The target is a DksA C4-type domain-containing protein from Streptomyces. Its binding site spans helices, loops and a strand, with a tryptophan-rich patch alongside a polar, largely acidic surface.

Target sequence: MPSRSVPGVGRLPERLSVVRERMGGMELEQALHTARALVLADLVAGEVADAEIVSLVEDSVTHRRWWVEQWPEGAEFVAGLIAQDVQDALLERYGRWPLCPVCLHGGDPHALDVEPELGPDPYWVCPKTAVSVARVGSLGATGGG

The starting design is a 63-residue minibinder: SKELAEEAKSFYKNQKNKFKDFFDKLYKEGILSAEEIELYFRKVKSTLRRQLETTLIIIAALQ

A model of the two together, with the target as the first chain:
């Protein structure tokens, strides 16, 4: 009968499936569109936005759509998560982004961190000094002053 | 529950810090450069964060 039903490997518990039903599609897509815009604005501010890098953003948006479908409370977290997804992807091919504007003058270039890493209202934070540099999406505003 | 989610986040933070301490040791011993540590520690941090993301889905489904 069912070799596909390996003993000890069953379907997900009922409780896992209940959580994903509370987020409406329009609310999720609004959160993803907002997060996309914030991260793209920071990429533009760093002059690193091109077609290949925009596709990294879309890959991250696709992954985070699935993730929020599983955990709807995470819709507030997607801006920080997408920023980190893109940051990780850029490190593998292009290098560190975004560079800390506070520490550039000190000759110690390094990337900013997103804080909270998993939570609402994410900021770019200097990992050396713990200074909050800008909200995610607002790096362009810090340089224009 | 929110309490279990906060415990999972704290566990992630503690594991991240232990890896950071280990990489800092490798730097002081001359095994890795500062640039290598930034690269490698970010990869470790990403892996831990993705594990936390899966754990939070599981916790959200529990009573």
């Amino acid at each position: 009968m069912p070799s596909r039903s390996v003993p000890g490997v069953g379907r997900l518990p009922e409780r896992l499936s209940v959580v994903r039903e509370r987020m409406g599609g329009m609310e999720l897509e609004q959160a993803l569109h907002t997060a996309r815009a914030l991260v793209l604005a920071d990429l533009v501010a760093g002059e690193v936005a091109d077609a290949e890098i925009v596709s990294l953003v879309e890959d991250s948006v696709t992954h985070r759509r699935w993730w929020v479908e599983q955990w709807p409370e995470g819709a507030e977290f997607v801006a920080g998560l997408i920023a980190q997804d893109v940051q990780d992807a850029l490190l593998e091919r292009y290098g560190r982004w975004p560079l800390c504007p506070v520490c550039l003058h000190g000759g110690d270039p390094h990337a900013l961190d997103v804080e909270p890493e998993l939570g609402p209202d994410p900021y770019w934070v200097c990992p050396k000094t713990a200074v909050s540099v800008a909200r995610v999406g607002s790096l362009g505003a810090t340089g224009g002053g | 529950s929110k309490e279990l989610a906060e415990e999972a986040k704290s566990f992630y933070k503690n594991q991240k810090n232990k890896f950071k301490d280990f990489f800092d040791k490798l730097y002081k011993e001359g095994i890795l450069s500062a640039e290598e540590i930034e690269l490698y520690f970010r990869k470790v941090k990403s892996t831990l964060r993705r594990q936390l993301e899966t754990t939070l889905i599981i916790i959200a489904a529990l009573q």

All structures and binding outcomes here come from computation, and none has been measured.

The binder's second helix supplies most of the starting interface. Its R42, K43, K45 and R49 form salt bridges with target acids, its E38 and E53 pair with target R96 and R64, and its L56 and I57 rest on the tryptophans. Each design below makes substitutions in the baseline, the best binder so far, and is compared with it.

The first design, E38Y, is predicted to leave binding about the same. The glutamate forms a salt bridge with target R96 and a hydrogen bond to the backbone of target A111, whereas tyrosine lies against both residues and target L91. Binder R42 also loses its salt bridge to target D113. The added packing may offset the lost polar contacts, and the baseline stays.

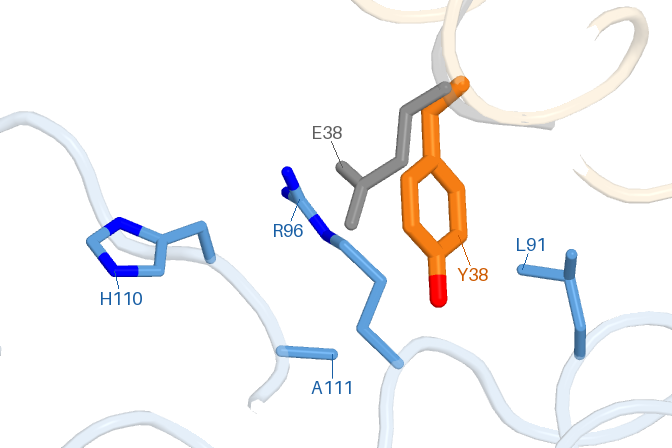
E38Y is shown with the old side chain in gray, the new one in orange, and target L91, R96, H110 and A111 in blue. Dashes in these pictures mark polar contacts in a single prediction; the discussion ignores those that don't recur across predictions.

With R50K and E53L together, the model finds binding about as likely as before. Binder position 50 gives up a salt bridge to target D85 but also escapes the like charge of target R64. Leucine at 53 trades the salt bridge with R64 for nonpolar contact with target L81 and L118. These gains and losses may cancel, and neither substitution is kept.

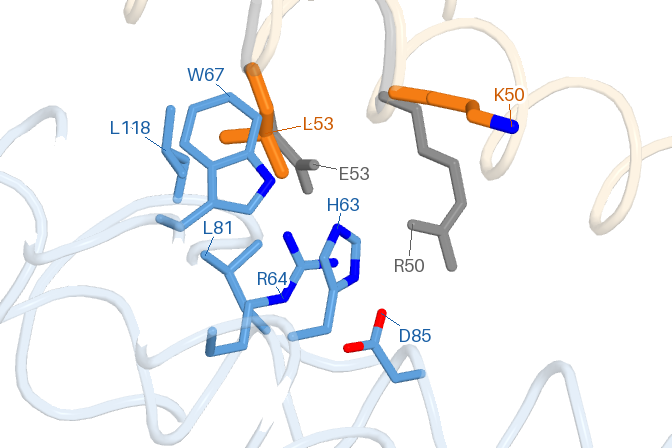
E53L and R50K are shown with target H63, R64, W67, L81, D85 and L118.

Combining Y12P and E53D is predicted to boost binding greatly. Proline gives up the tyrosine's hydrogen bond and packing with target E117, while binder K9 gains contact with target L118. Aspartate, one carbon shorter than glutamate, keeps the salt bridge to target R64 and the backbone hydrogen bond and packing with target W67. The shorter acid may fit better, or proline may adjust the first helix, but the contacts do not settle which matters. This design becomes the baseline.

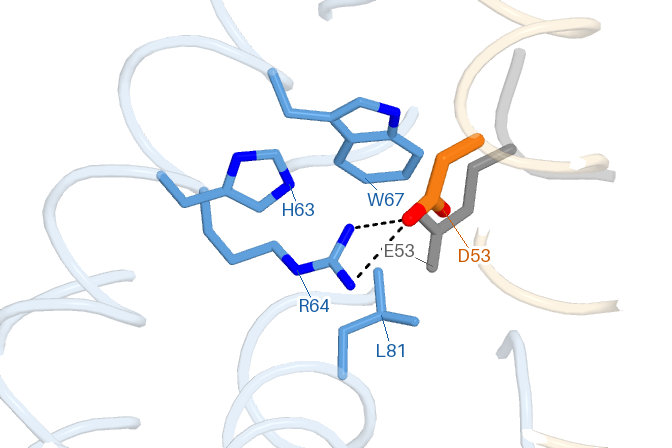
E53D is shown among target H63, R64, W67 and L81.

A design carrying E36D and Q51K is expected to be a far weaker binder. Neither original residue has a steady target contact, and the model cannot place the variant reliably, so contacts offer no explanation. Aspartate favors helices less than glutamate does, and lysine adds charge near binder R49 and R50, so either might unsettle the second helix. Both are dropped.

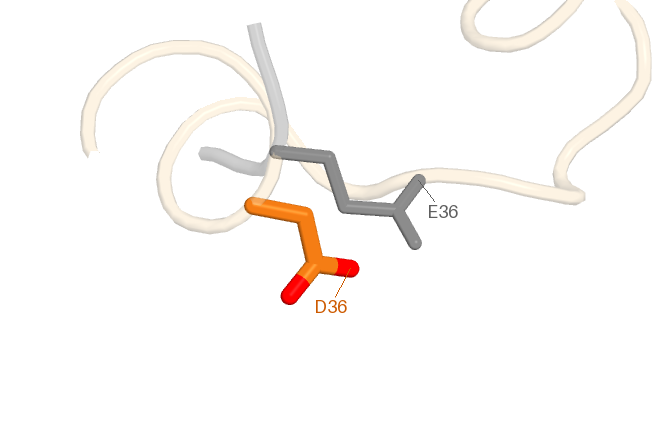
E36D is shown with no target residue close enough to draw.

Pairing K2V with D53F makes binding much less likely, by the model. Binder K2, in the first helix, has no regular partner on the target, whereas D53 engages target R64 and W67. Phenylalanine cannot form the salt bridge and may be too bulky, though that remains an inference because the variant's placement is uncertain and K2V may contribute. The baseline is unchanged.

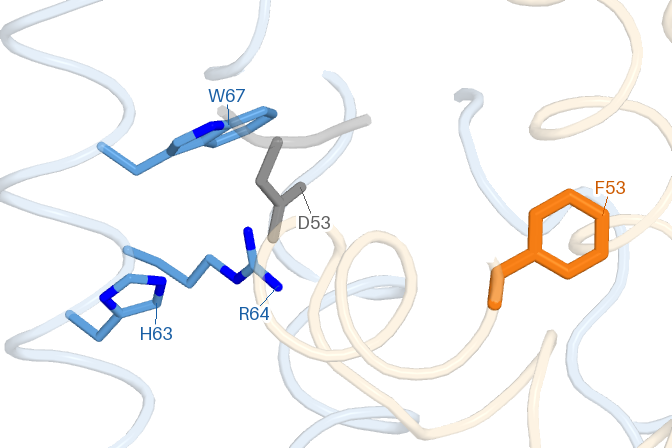
D53F is laid onto the earlier design's pose beside target H63, R64 and W67.

The substitutions A5V and L39Y are predicted to boost binding. In the first helix, valine reaches target W71, which alanine did not steadily touch. In the second, tyrosine takes over the leucine's contact with target L91, and binder A61 also meets target L16. Both larger side chains plausibly bury more nonpolar surface, although their contributions cannot be separated. Both are carried forward.

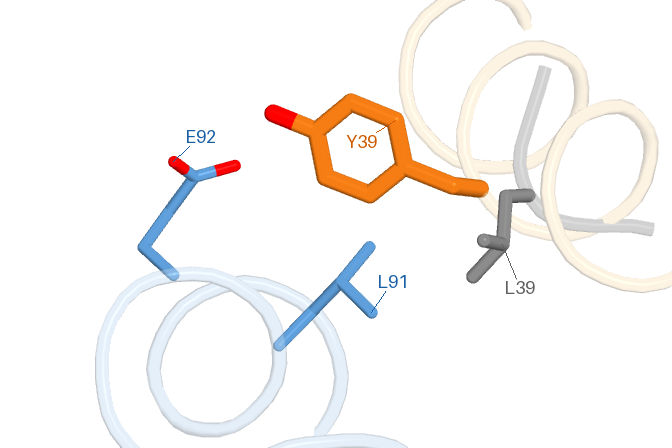
L39Y is shown next to target L91 and E92.

Introducing F41Y and D53E gives what is expected to be a weaker binder. Neither ring at binder position 41 holds a target contact, and glutamate at 53 makes the same kinds of contact with target R64 and W67 as aspartate. Binder A61 loses its contact with target L16. The result fits a preference for the shorter acid, but the added hydroxyl at 41 could also be responsible. The baseline keeps F41 and D53.

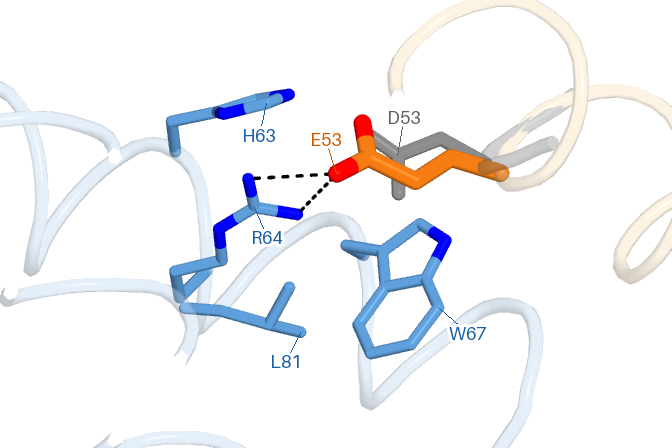
D53E is shown with target H63, R64, W67 and L81.

On its own, I37S makes the design more likely to bind, by the model. Neither isoleucine nor serine at this second-helix position contacts the target steadily. Elsewhere, binder R42 settles against target A111, while binder R49 and A61 part from target L81 and L16, respectively. The benefit seems indirect, perhaps a small shift in how the helix sits. S37 joins the baseline.

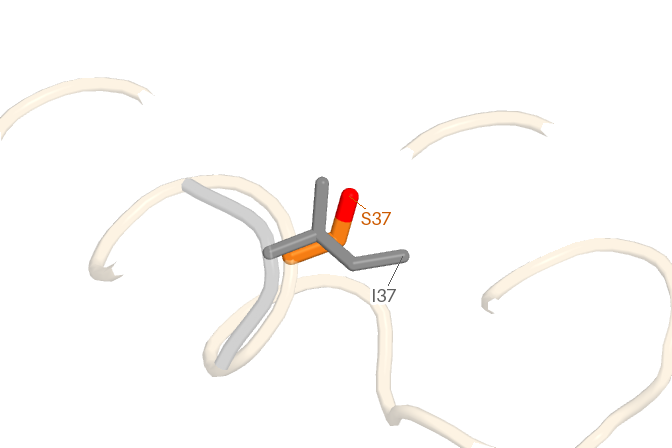
I37S is shown on the binder, with no target residue near enough to appear.

Next, I57V is predicted to make little difference to binding. The binder's isoleucine spans target W66, W67 and Q70, while valine, one carbon smaller, reaches only Q70. The tryptophan contacts from this position therefore appear dispensable, but with no gain the baseline retains I57.

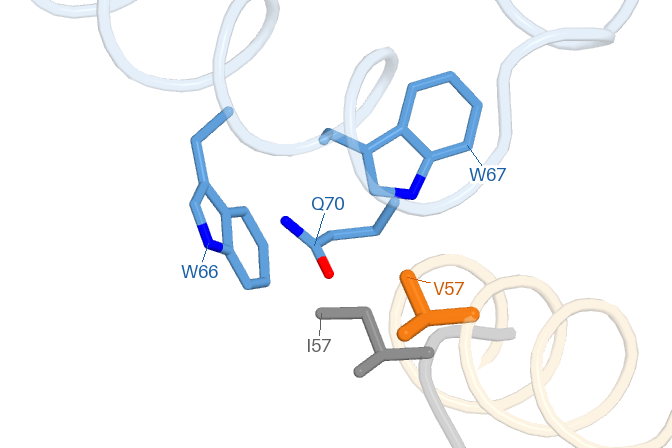
I57V is shown against target W66, W67 and Q70.

Together, D53L and L56G are predicted to diminish binding sharply. Leucine at 53 touches target W67, L81 and L118 but forfeits the salt bridge to target R64. Glycine at 56 only grazes target W71, where leucine covered both W67 and W71. Binder Y39 gains a hydrogen bond to target E92, and binder K9 leaves target L118. Since leucine at 53 was tolerated earlier alongside R50K, suspicion falls on glycine's missing side chain and poor helix formation. That earlier leucine replaced glutamate, however, so losing aspartate may also be costly. Neither substitution is kept.

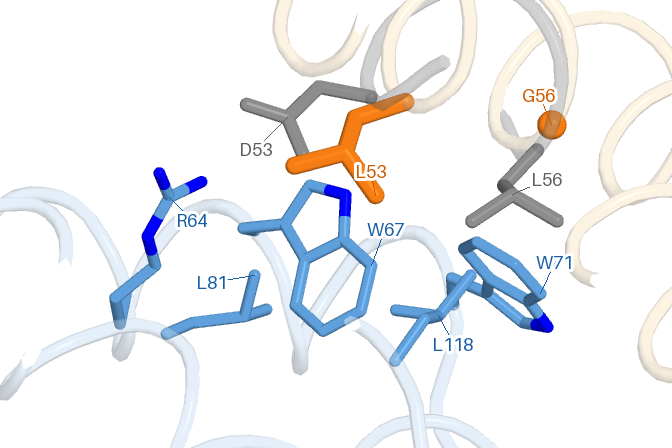
D53L and L56G are shown with the old binder laid onto the new pose, near target R64, W67, W71, L81 and L118.

At the same positions, D53N and L56H yield a design that is expected to be a weaker binder. Asparagine resembles aspartate in shape, but offers target R64 a hydrogen bond in place of a salt bridge. Histidine sits against target W71 and L118 without the leucine's contact to W67, and binder K9 again loses L118. The missing charge, the more polar residue beside the tryptophans, or both could explain the decline. The baseline stands.

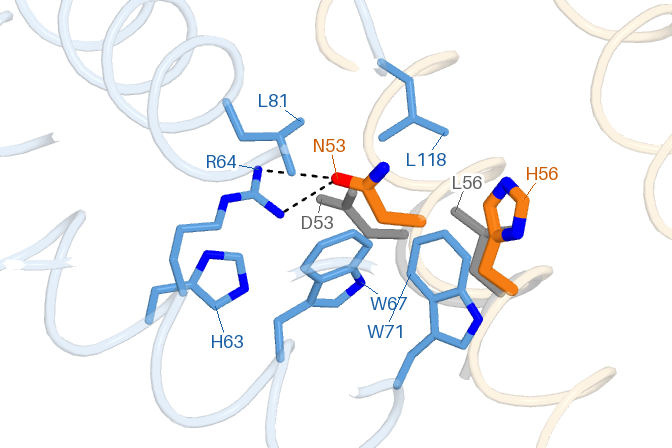
D53N and L56H are shown among target H63, R64, W67, W71, L81 and L118.

With L56I alone, predicted binding is essentially unchanged. Isoleucine covers target W67 and W71 as leucine does, suggesting that nonpolar bulk matters more here than branching. Elsewhere, binder R42 loses its hydrogen bond to target Q87, while binder R49 shifts its hydrogen bond to the backbone of target Q84 and gains a salt bridge with target D85. L56 remains in the baseline.

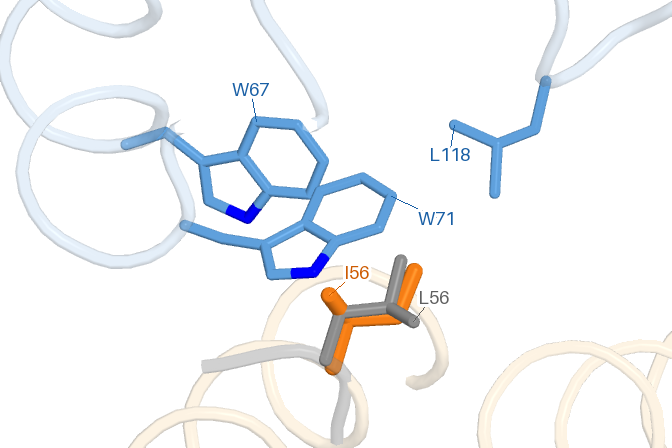
L56I is shown beside target W67, W71 and L118.

The design with I57P is far less likely to bind, by the model. Proline keeps contact with target Q70 and exchanges target W66 and W67 for W71, while binder K9 and L52 make new contacts with target L118. Valine lost the same tryptophans without penalty, so the likelier cause is the backbone: proline lacks the amide hydrogen that helical bonding needs and may distort the helix near binder D53 and L56. It is not carried forward.

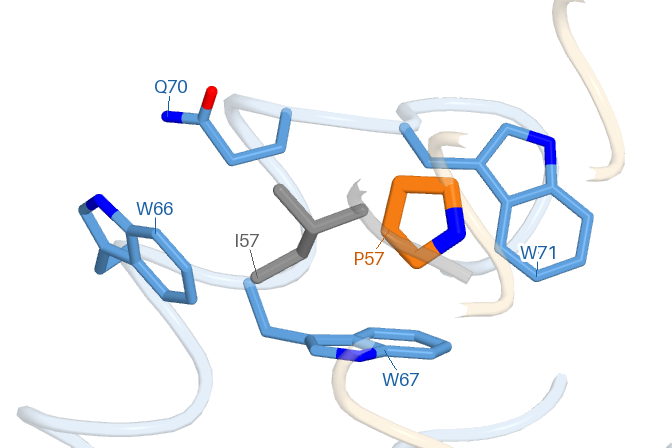
I57P is shown with target W66, W67, Q70 and W71.

A design combining K9I and E35A is expected to bind about as well as the baseline. Isoleucine leans on target L118 as the lysine does, which suggests that this contact relies on the hydrocarbon part of the side chain. Alanine at 35 retains little of the glutamate's contact with target R96, at no evident cost to the pair. The baseline does not change.

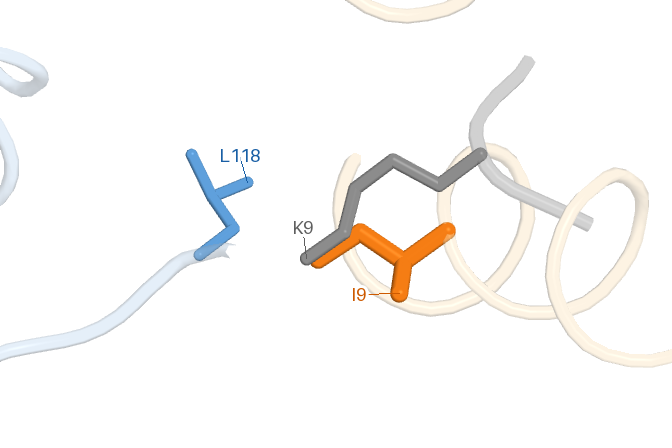
K9I is shown next to target L118.

Making K9E and S46N at once is predicted to diminish binding. Glutamate at 9 still touches target L118, but brings negative charge toward an acidic loop. Asparagine at 46 rests against target D88 without the serine's hydrogen bond, and binder R49 swaps its hydrogen bond to target Q84 for a salt bridge with target D85. Either charge repulsion or the disturbed hydrogen bonding could be the cause, and both substitutions are discarded.

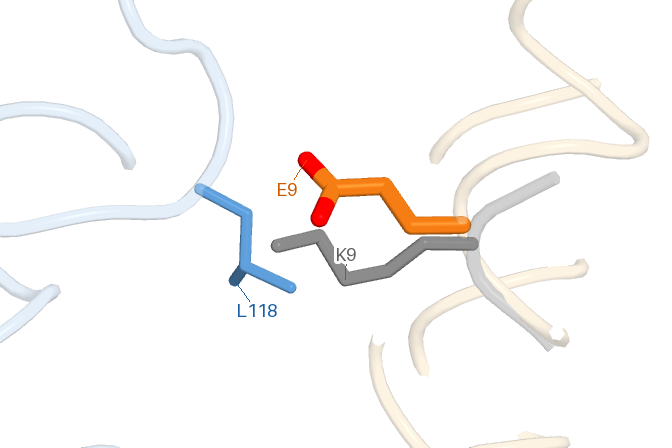
K9E is shown alongside target L118.

With E38M and S46H, the model makes binding far less likely. It finds no dependable arrangement for the complex, so only the old contacts can guide interpretation. Methionine cannot reproduce the glutamate's salt bridge to target R96 and is a poor partner for the backbone of target A111, while histidine may be too large where serine bonds to target D88. Because E38Y was tolerated, losing the acid alone seems an incomplete explanation. Neither substitution is kept.

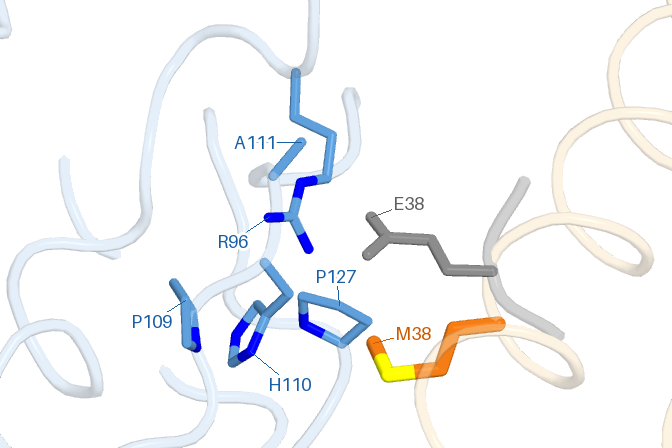
E38M is shown with target R96, P109, H110, A111 and P127.

The best design overall carries A5V, Y12P, I37S, L39Y and E53D. It is expected to be a far stronger binder than the start, and its interface is modelled with confidence.

Final sequence: SKELVEEAKSFPKNQKNKFKDFFDKLYKEGILSAEESEYYFRKVKSTLRRQLDTTLIIIAALQ

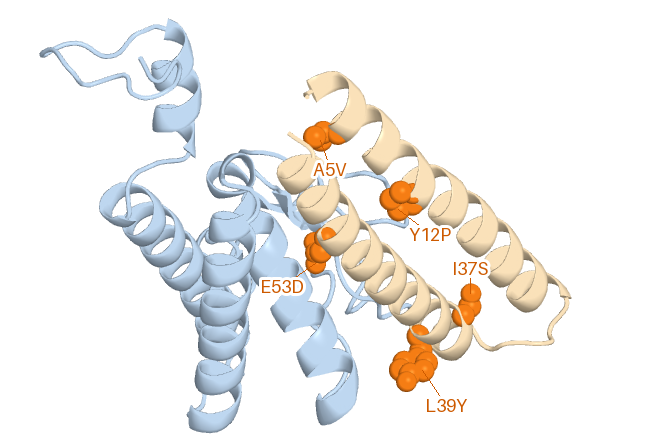
The final complex is shown with the target in pale blue, the binder in pale orange and the side chains that differ from the start as orange spheres.

Against this target, the predictions favor a helix that matches the charges of the polar surface. In the best design, binder R42 and K45 pair with target D113, binder K16 and K45 with target E117, binder K43 with target E92, and binder R49 with target D88. The binder's small S46 also hydrogen-bonds to D88, and its E38 meets target R96, though tyrosine serves about as well there. Aspartate appears to be the preferred partner for target R64 at binder position 53, with the caveat that it is never varied alone.

The predictions also favor nonpolar cover for the target's tryptophan patch, from leucine or isoleucine at binder position 56 and isoleucine or valine at 57. Binder V5 and Y39, against target W71 and L91, are favored as a pair. Residues without steady contacts can count too: binder S37 helps alone, and P12 is favored together with D53. The clearest thing to avoid is proline at 57. On the less direct evidence of paired substitutions, the predictions also discourage glycine or histidine at 56, larger side chains at 46, an acid at 9, replacing the aspartate at 53, and combining E36D with Q51K.